Q: The target is a tetratricopeptide repeat protein from Clostridium, with this sequence: MFDNYISIGRNFMTEKNYLKALKFFKKAYECKDGKEDIDLILDLAFLYDKIAHFDLAEKMYRRVLELDDTNAIAYYGLGIIYDDDEMYEEAIEYYKKAIENDNKYEKAYFFLANAYDELGNKKEAIKNYKEVLKLNPKDLWANANLGCIYDELEDTKLAL

The starting binder is a nanobody: QVQLQESGGGLVQAGGSLRLSCAASGTIAFIDSMGWYRQAPGKEREFVATILGRRVKVYADSVKGRFTISRDNAKNTVYLQMNSLKPEDTAVYYCAVGLDYSYKPDYWGQGTQVTVSS

The two are predicted to dock like this:
């Protein structure tokens, strides 16, 4: 039962059929040991976020951290949830914890940089976009945002 | 199976404005990235703007300050408000969406022509 639900749900995840994946992962969650399977709980958290059930997504990420407080994906997921609410200081702390637990977490560096930029901290934004580019030199989004920051800084110097 | 419908292109004089829209259908799940690319004749397709998640906006440097991206999550629709248009903005504009965070879109629209005359 459990392994079958996981297998079916993973197939739907590969197809990006998130509603059907969620249906079968919820069934797996109710099976014996389902509430302690970290990979399943991470998939549930992702899928709840995809359907805008943010409270459930947050509960699932926090459940992962109860089971494994070094899980970078869960810290990143909480960072995204707080970032979406424009709670940038809290999001930054979660992204930093994600990086602490996986220092090659490209997405965590990217959104950390953006959150610093939203707070006006250009120095930290630049630093963290550069970390993205060390991991992926062709990252389109980090290159675009760095270019914009440098132009803003040059325009400020010219206006003064 | 996501389908994209662009609209709002056309001919405008330099300094003018246009508003593009792109409606996504075929899914009720939240679309993680919705954005715009453009391709001028004889050039490679280039990034213009995207919304990552619900609010993180990324702009190409050449359009920042002139273009504004926004989305209506209830309609799964992304908009590009293009102000202070220049002849070099002339291109076919493509809507692009990703079902997860990625710089590689999963689906592309057919494109809408924007022509800016001097």
């Amino acid at each position: 039962m459990f392994d079958n639900y996981i297998s079916i749900g993973r197939n739907f995840m590969t197809e990006k059929n998130y509603l059907k994946a969620l249906k079968f992962f919820k069934k797996a969650y109710e099976c014996k040991d389902g509430k302690e399977d970290i990979d399943l709980i991470l998939d549930l958290a992702f899928l709840y976020d995809k359907i805008a059930h943010f409270d459930l997504a947050e509960k699932m990420y926090r459940r992962v951290l109860e089971l494994d407080d070094t899980n970078a994906i869960a810290y990143y997921g909480l960072g995204i949830i707080y970032d979406d609410d424009e709670m940038y200081e809290e999001a930054i702390e979660y992204y930093k914890k994600a990086i602490e637990n996986d220092n090659k977490y490209e997405k965590a560096y990217f959104f950390l940089a953006n959150a610093y930029d939203e707070l006006g901290n250009k120095k930290e934004a630049i630093k963290n976009y550069k970390e993205v580019l060390k991991l992926n030199p062709k990252d389109l989004w980090a290159n675009a945002n760095l270019g914009c920051i440098y132009d803003e800084l040059e325009d400020t110097k010219l206006a003064l | 199976q996501v389908q994209l419908q662009e609209s709002g292109g056309g001919l405008v004089q330099a300094g003018g404005s246009l508003r593009l829209s792109c409606a996504a259908s075929g899914t009720i799940a939240f679309i993680d990235s919705m954005g715009w690319y453009r391709q001028a004749p004889g050039k490679e397709r280039e990034f213009v703007a995207t919304i990552l998640g619900r609010r993180v906006k990324v702009y190409a440097d050449s359009v920042k300050g002139r273009f504004t991206i926004s989305r209506d999550n209830a309609k799964n629709t992304v908009y590009l408000q293009m102000n202070s248009l220049k002849p070099e903005d002339t291109a076919v504009y493509y809507c692009a969406v990703g079902l997860d965070y990625s710089y590689k879109p999963d689906y592309w629209g057919q494109g809408t022509q924007v022509t800016v005359s001097s």

Where do they meet?

A: The site is mostly helical. The target offers an aromatic patch at F110, F111 and W141, acidic residues including D49 and D84, and lysines such as K16 and K50. The binder uses all three CDR loops and some framework. Numbering is sequential along each chain, with no antibody scheme. All structures and binding effects here are computed predictions, not measurements.

Q: The binder's S102, in CDR3, grazes the target's W141. What does S102T do?

A: Predicted binding is about the same, so the starting design stays. Threonine only brushes the target's K107, probably too lightly to matter.

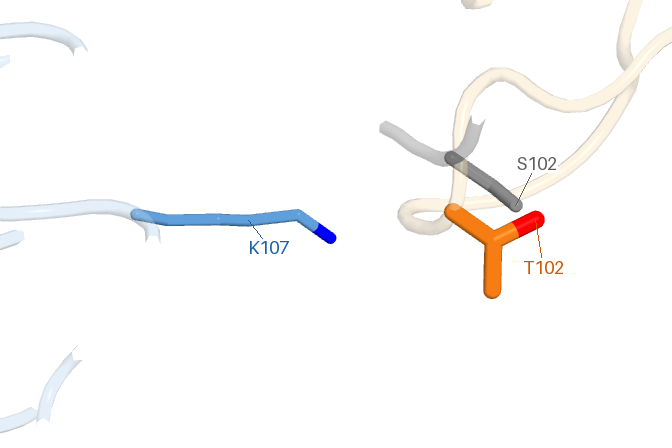
S102T beside the target's K107, with the old side chain gray, the new one orange and target residues blue. Only one of the repeated predictions is pictured each time, with dashes for its possible hydrogen bonds; a bond that most other predictions lack is treated as absent in the text.

Q: Next door, Y101 rests against the target's K107 and F111. What about Y101W?

A: The substitution is predicted to be harmless but no help, and is not kept. Tryptophan also reaches the target's F110 and W141, but CDR1 contacts rearrange, which may offset any gain.

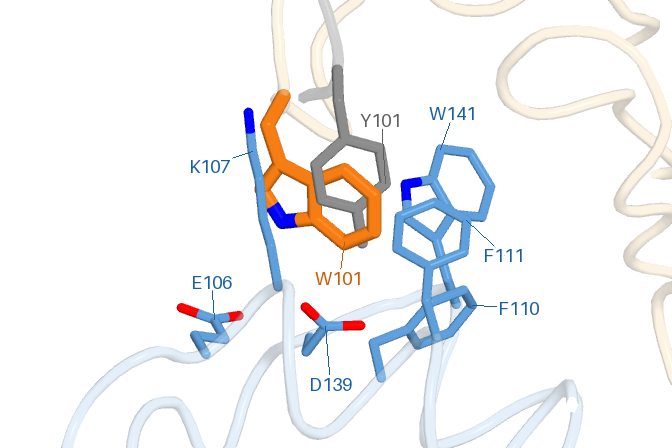
Y101W among the target's K107, F110, F111 and W141.

Q: In CDR2, L52 lies against the target's F110 and W141. How does L52H fare?

A: It is predicted to bind far worse and is dropped. The binder cannot be placed reliably. A polar ring is probably a poor substitute for leucine against this aromatic surface.

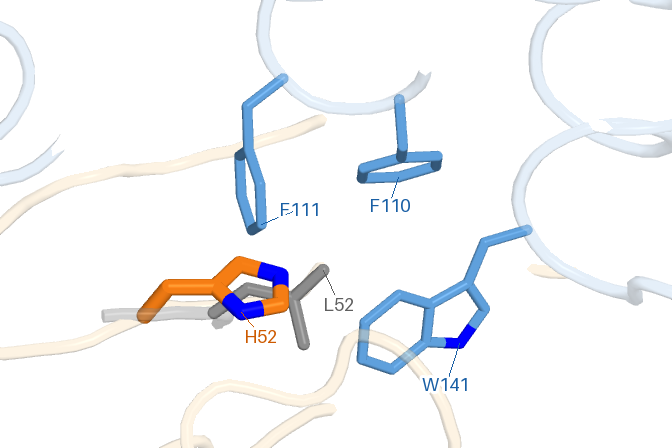
L52H with the target's F110, F111 and W141.

Q: CDR2's R54 forms a salt bridge with the target's D84, touches its F54 and hydrogen-bonds to its D49 backbone. What happens with R54M?

A: Predicted binding hardly moves, and arginine stays. Methionine loses those polar bonds but still touches the target's F54 and D84, suggesting that a long side chain can serve here without a charge.

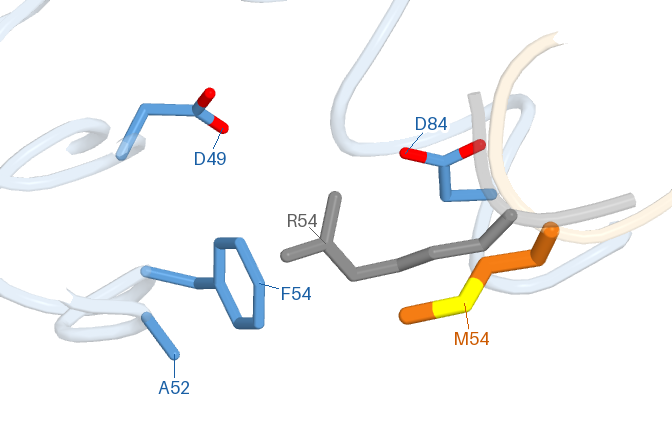
R54M near the target's D49, F54 and D84.

Q: And R54G together with D106F, which replaces a CDR3 aspartate salt-bridged to the target's K16?

A: The pair is predicted to diminish binding sharply and is discarded. No dependable bound arrangement emerges. Losing charge pairing in both loops may be responsible, as may glycine's flexibility, but neither substitution can be blamed alone.

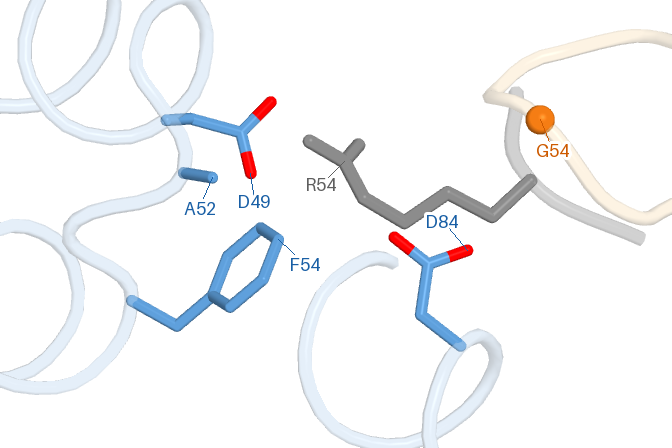
R54G laid onto the earlier design's pose, near the target's D49, F54 and D84.

Q: Another candidate combines Y101F and K104I in CDR3. The tyrosine meets the target's K107 and F111, while the lysine has no lasting contact. What is the result?

A: Predicted binding is stronger, making this the best design so far, and both substitutions carry forward. F101 keeps those neighbors, and its backbone hydrogen-bonds to the target's K107. I104 finds no steady partner. These small changes do not show which substitution deserves the credit.

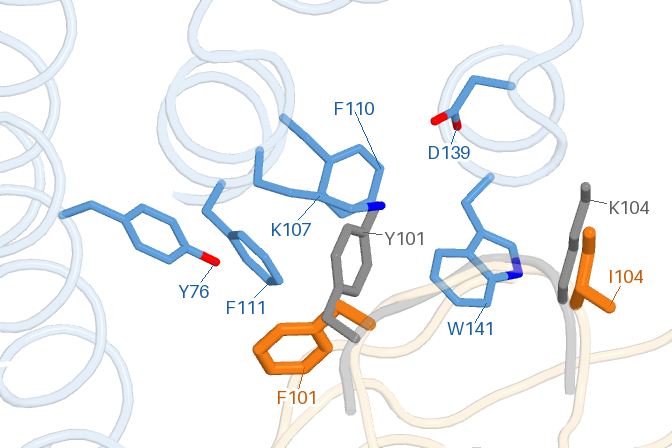
Y101F and K104I, with the target's K107, F110, F111 and W141.

Q: CDR2's V58 touches the target's W141 and N145. What if V58S comes with R54N, replacing the arginine paired with the target's D84?

A: This candidate is predicted to bind much worse than the best design so far and is dropped. S58 hydrogen-bonds to the target's N145 but leaves W141, and N54 holds no steady contact. The framework also loses its F47 contact with the target's W141 and its K64 salt bridge. Both shorter side chains may loosen the fit.

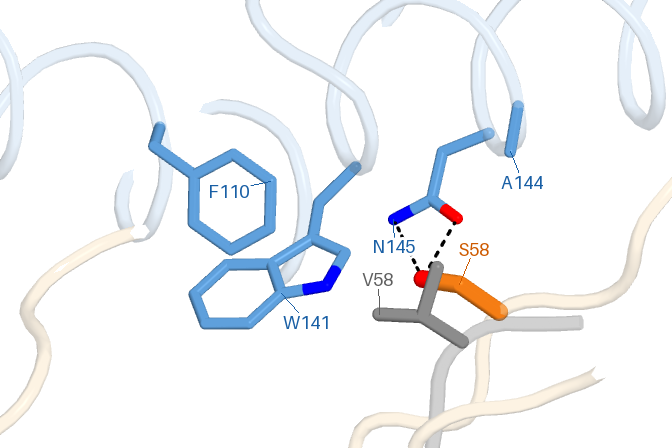
V58S with the target's F110, W141, A144 and N145.

Q: Back at the binder's S102, which skims the target's W141, what does S102L do?

A: It is predicted to be harmful, so serine stays. Leucine still scarcely reaches W141, while the binder's I28 and L52 lose contacts and its F30 loses a backbone hydrogen bond. The added bulk may shift how the binder sits.

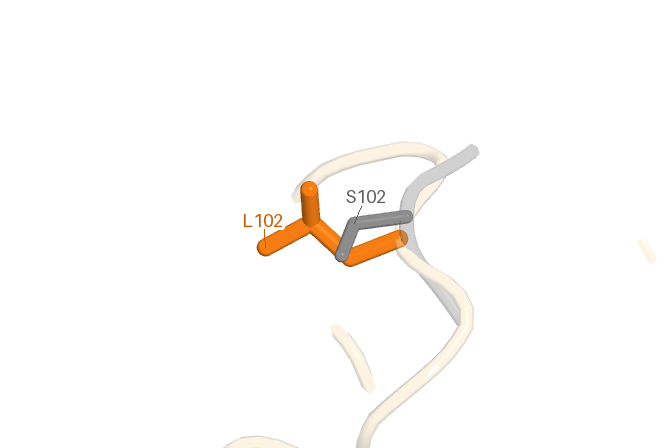
S102L in close-up, with no target residue near enough to draw.

Q: CDR2's V56 sits against the target's F111 and N114. How about V56I?

A: Predicted binding is essentially unchanged, and valine stays. Isoleucine keeps the target's F111 and trades N114 for D83, apparently an even exchange.

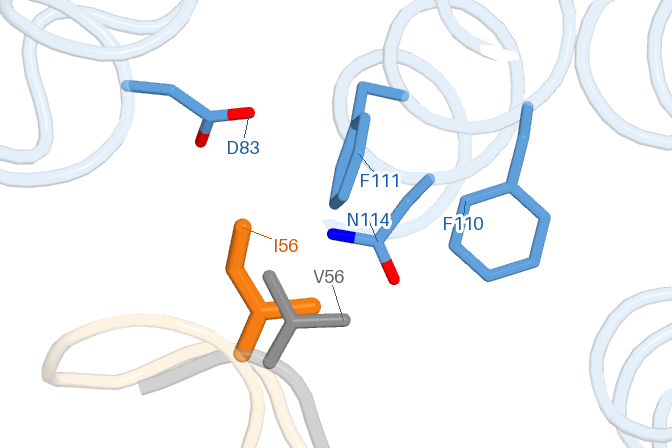
V56I with the target's D83, F110, F111 and N114.

Q: G53, also in CDR2, makes no consistent contact. What comes of G53R?

A: It is predicted to boost binding and joins the best design so far. Arginine forms salt bridges with the target's D49 and D84 and lies along its I80 and F111. The binder's R54 switches its salt bridge from D84 to the target's D85. Filling unused space with a complementary charge probably outweighs repulsion from the target's nearby K50.

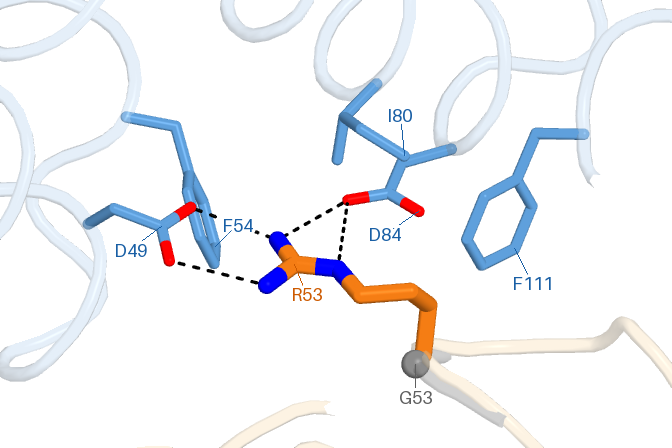
G53R among the target's D49, I80, D84 and F111.

Q: CDR3's Y103 now hydrogen-bonds to the target's E106 and D139 and leans on W141. What about Y103N?

A: The substitution is predicted to be harmless, though without a gain it is not kept. Asparagine only brushes the target's D139, L140 and W141. The contacts do not explain why losing the ring costs so little.

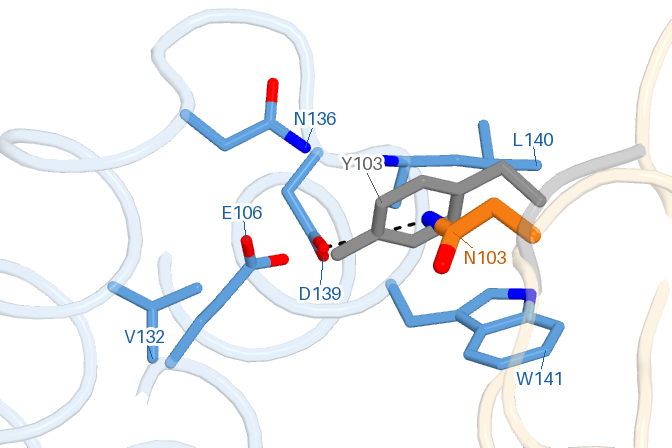
Y103N near the target's E106, D139, L140 and W141.

Q: The binder's L52 now touches the target's F110, F111 and W141. What does L52I change?

A: This candidate is predicted to bind better and becomes the best design so far. Isoleucine meets the same rings, while the binder's S33 gains contact with the target's W141, and Y103 with the target's K138 and L140. Branching closer to the backbone may seat the loop better while keeping it hydrophobic.

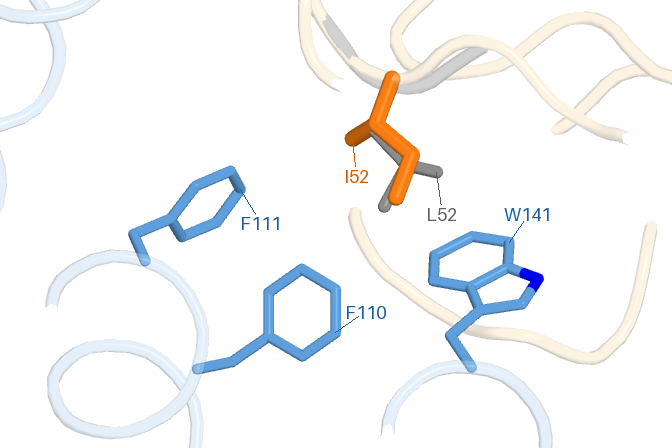
L52I against the target's F110, F111 and W141.

Q: With those neighbors changed, the binder's V56 still meets the target's F111 and N114. How does V56I do here?

A: Again it makes no real difference to predicted binding, and valine stays. Isoleucine holds the same partners, so its extra carbon seems to add little.

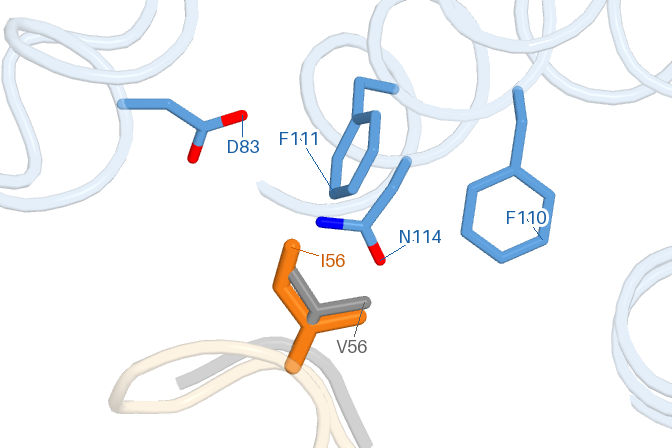
V56I beside the target's D83, F110, F111 and N114.

Q: What about V58S with D106M, where valine touches the target's W141 and N145 and aspartate pairs with its K16?

A: Predicted binding is weaker, and neither is kept. Serine retains W141 and hydrogen-bonds to N145, while methionine touches K16 without a salt bridge. The binder's F101 also slips from the target's K107 and F111. Either reduced hydrophobic contact or the lost charge pair could explain the decline.

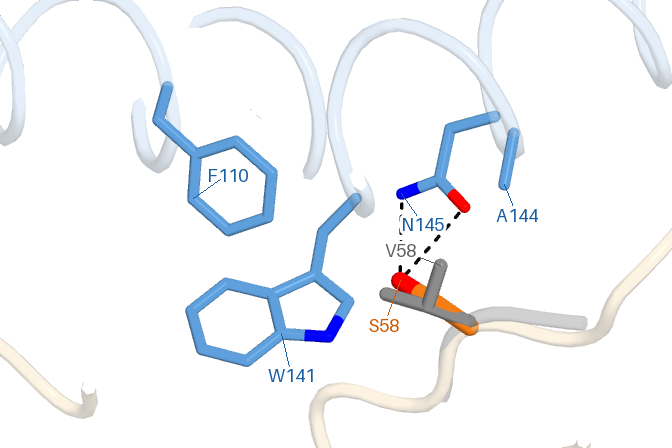
V58S near the target's F110, W141, A144 and N145.

Q: And D106E alone, at that same salt bridge?

A: It is predicted to be neutral, so aspartate stays. Glutamate also pairs with the target's K16, suggesting that either length of acid fits.

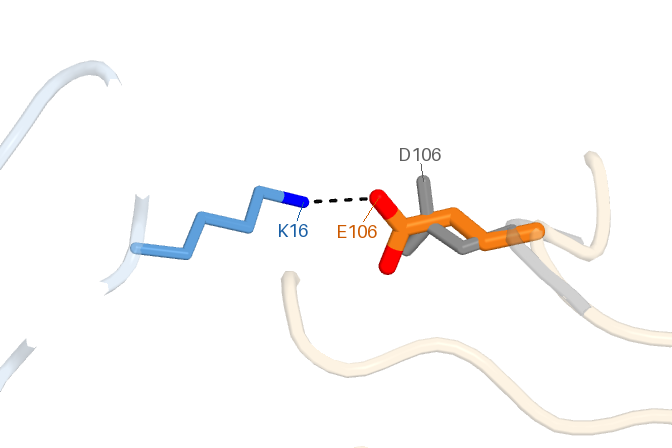
D106E with the target's K16.

Q: CDR2's R55 now forms a salt bridge with the target's E86. What does R55K do?

A: The candidate is predicted to bind about equally well, and arginine remains. Lysine keeps the bridge, so either positive group appears to serve.

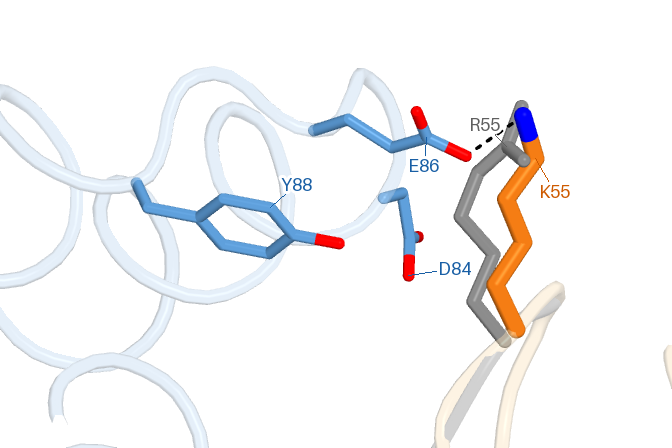
R55K near the target's D84, E86 and Y88.

Q: The binder's F101 touches the target's K107, F110, F111 and W141. What if F101Y restores the tyrosine?

A: Predicted binding stays level, and phenylalanine is retained. Tyrosine adds a hydrogen bond to the target's D139 without evident benefit. This hints that K104I mattered in the earlier pair, but the surrounding design has changed, so that remains uncertain.

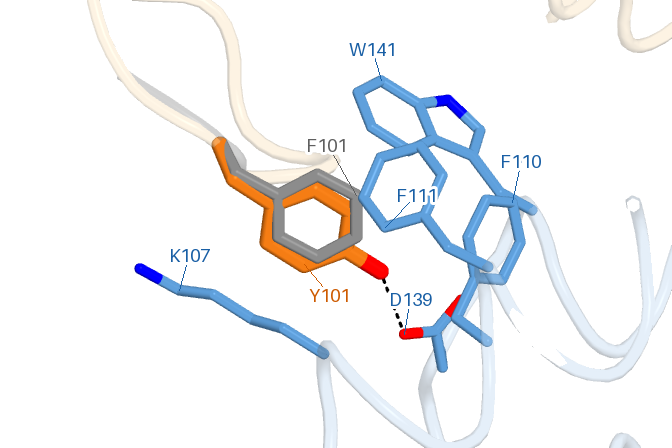
F101Y with the target's K107, F110, F111, D139 and W141.

Q: The binder's I52 rests on the target's F110, F111 and W141. How does I52P fare?

A: It is predicted to be very harmful, and isoleucine stays. The binder's placement becomes too uncertain to read contacts from. Proline restricts the backbone and lacks an amide hydrogen, so it may distort CDR2.

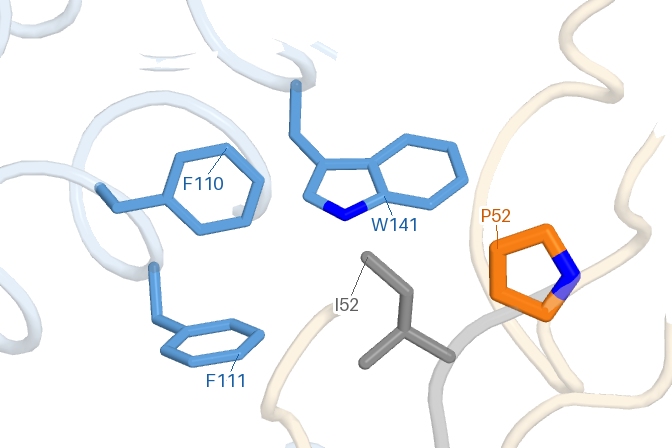
I52P beside the target's F110, F111 and W141.

Q: Which design is best overall?

A: The one carrying L52I, G53R, Y101F and K104I. It is predicted to bind far better than the start, with a confidently modelled interface. Its sequence is: QVQLQESGGGLVQAGGSLRLSCAASGTIAFIDSMGWYRQAPGKEREFVATIIRRRVKVYADSVKGRFTISRDNAKNTVYLQMNSLKPEDTAVYYCAVGLDFSYIPDYWGQGTQVTVSS

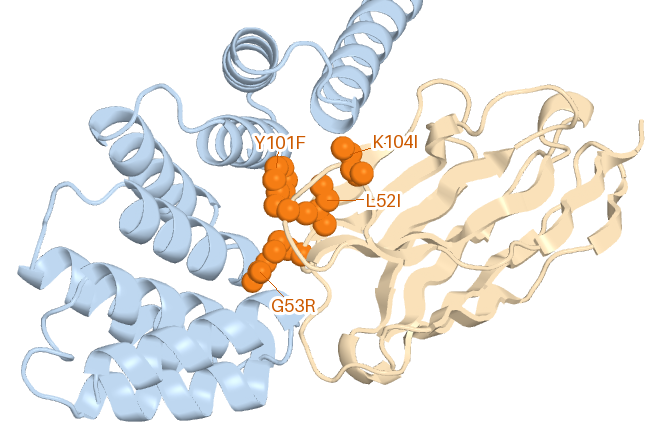
The whole final complex, with the target pale blue, the binder pale orange and side chains that differ from the start as orange spheres.

Q: What does this target want from a binder?

A: The predictions favor hydrophobic cover for the target's F110, F111 and W141. On the binder, that means isoleucine at 52, supported by V56, V58, framework F47 and an aromatic ring at 101, where the exact ring matters little. They also favor positive charge facing the target's acidic residues, especially arginine at binder position 53, with arginine or lysine at 55. A long side chain at 54 and an acid at 106 look worth keeping.

The predictions argue against histidine or proline at binder position 52 and leucine at 102. Short residues at 54, serine at 58 and uncharged residues at 106 are also suspect, though that evidence comes only from paired substitutions.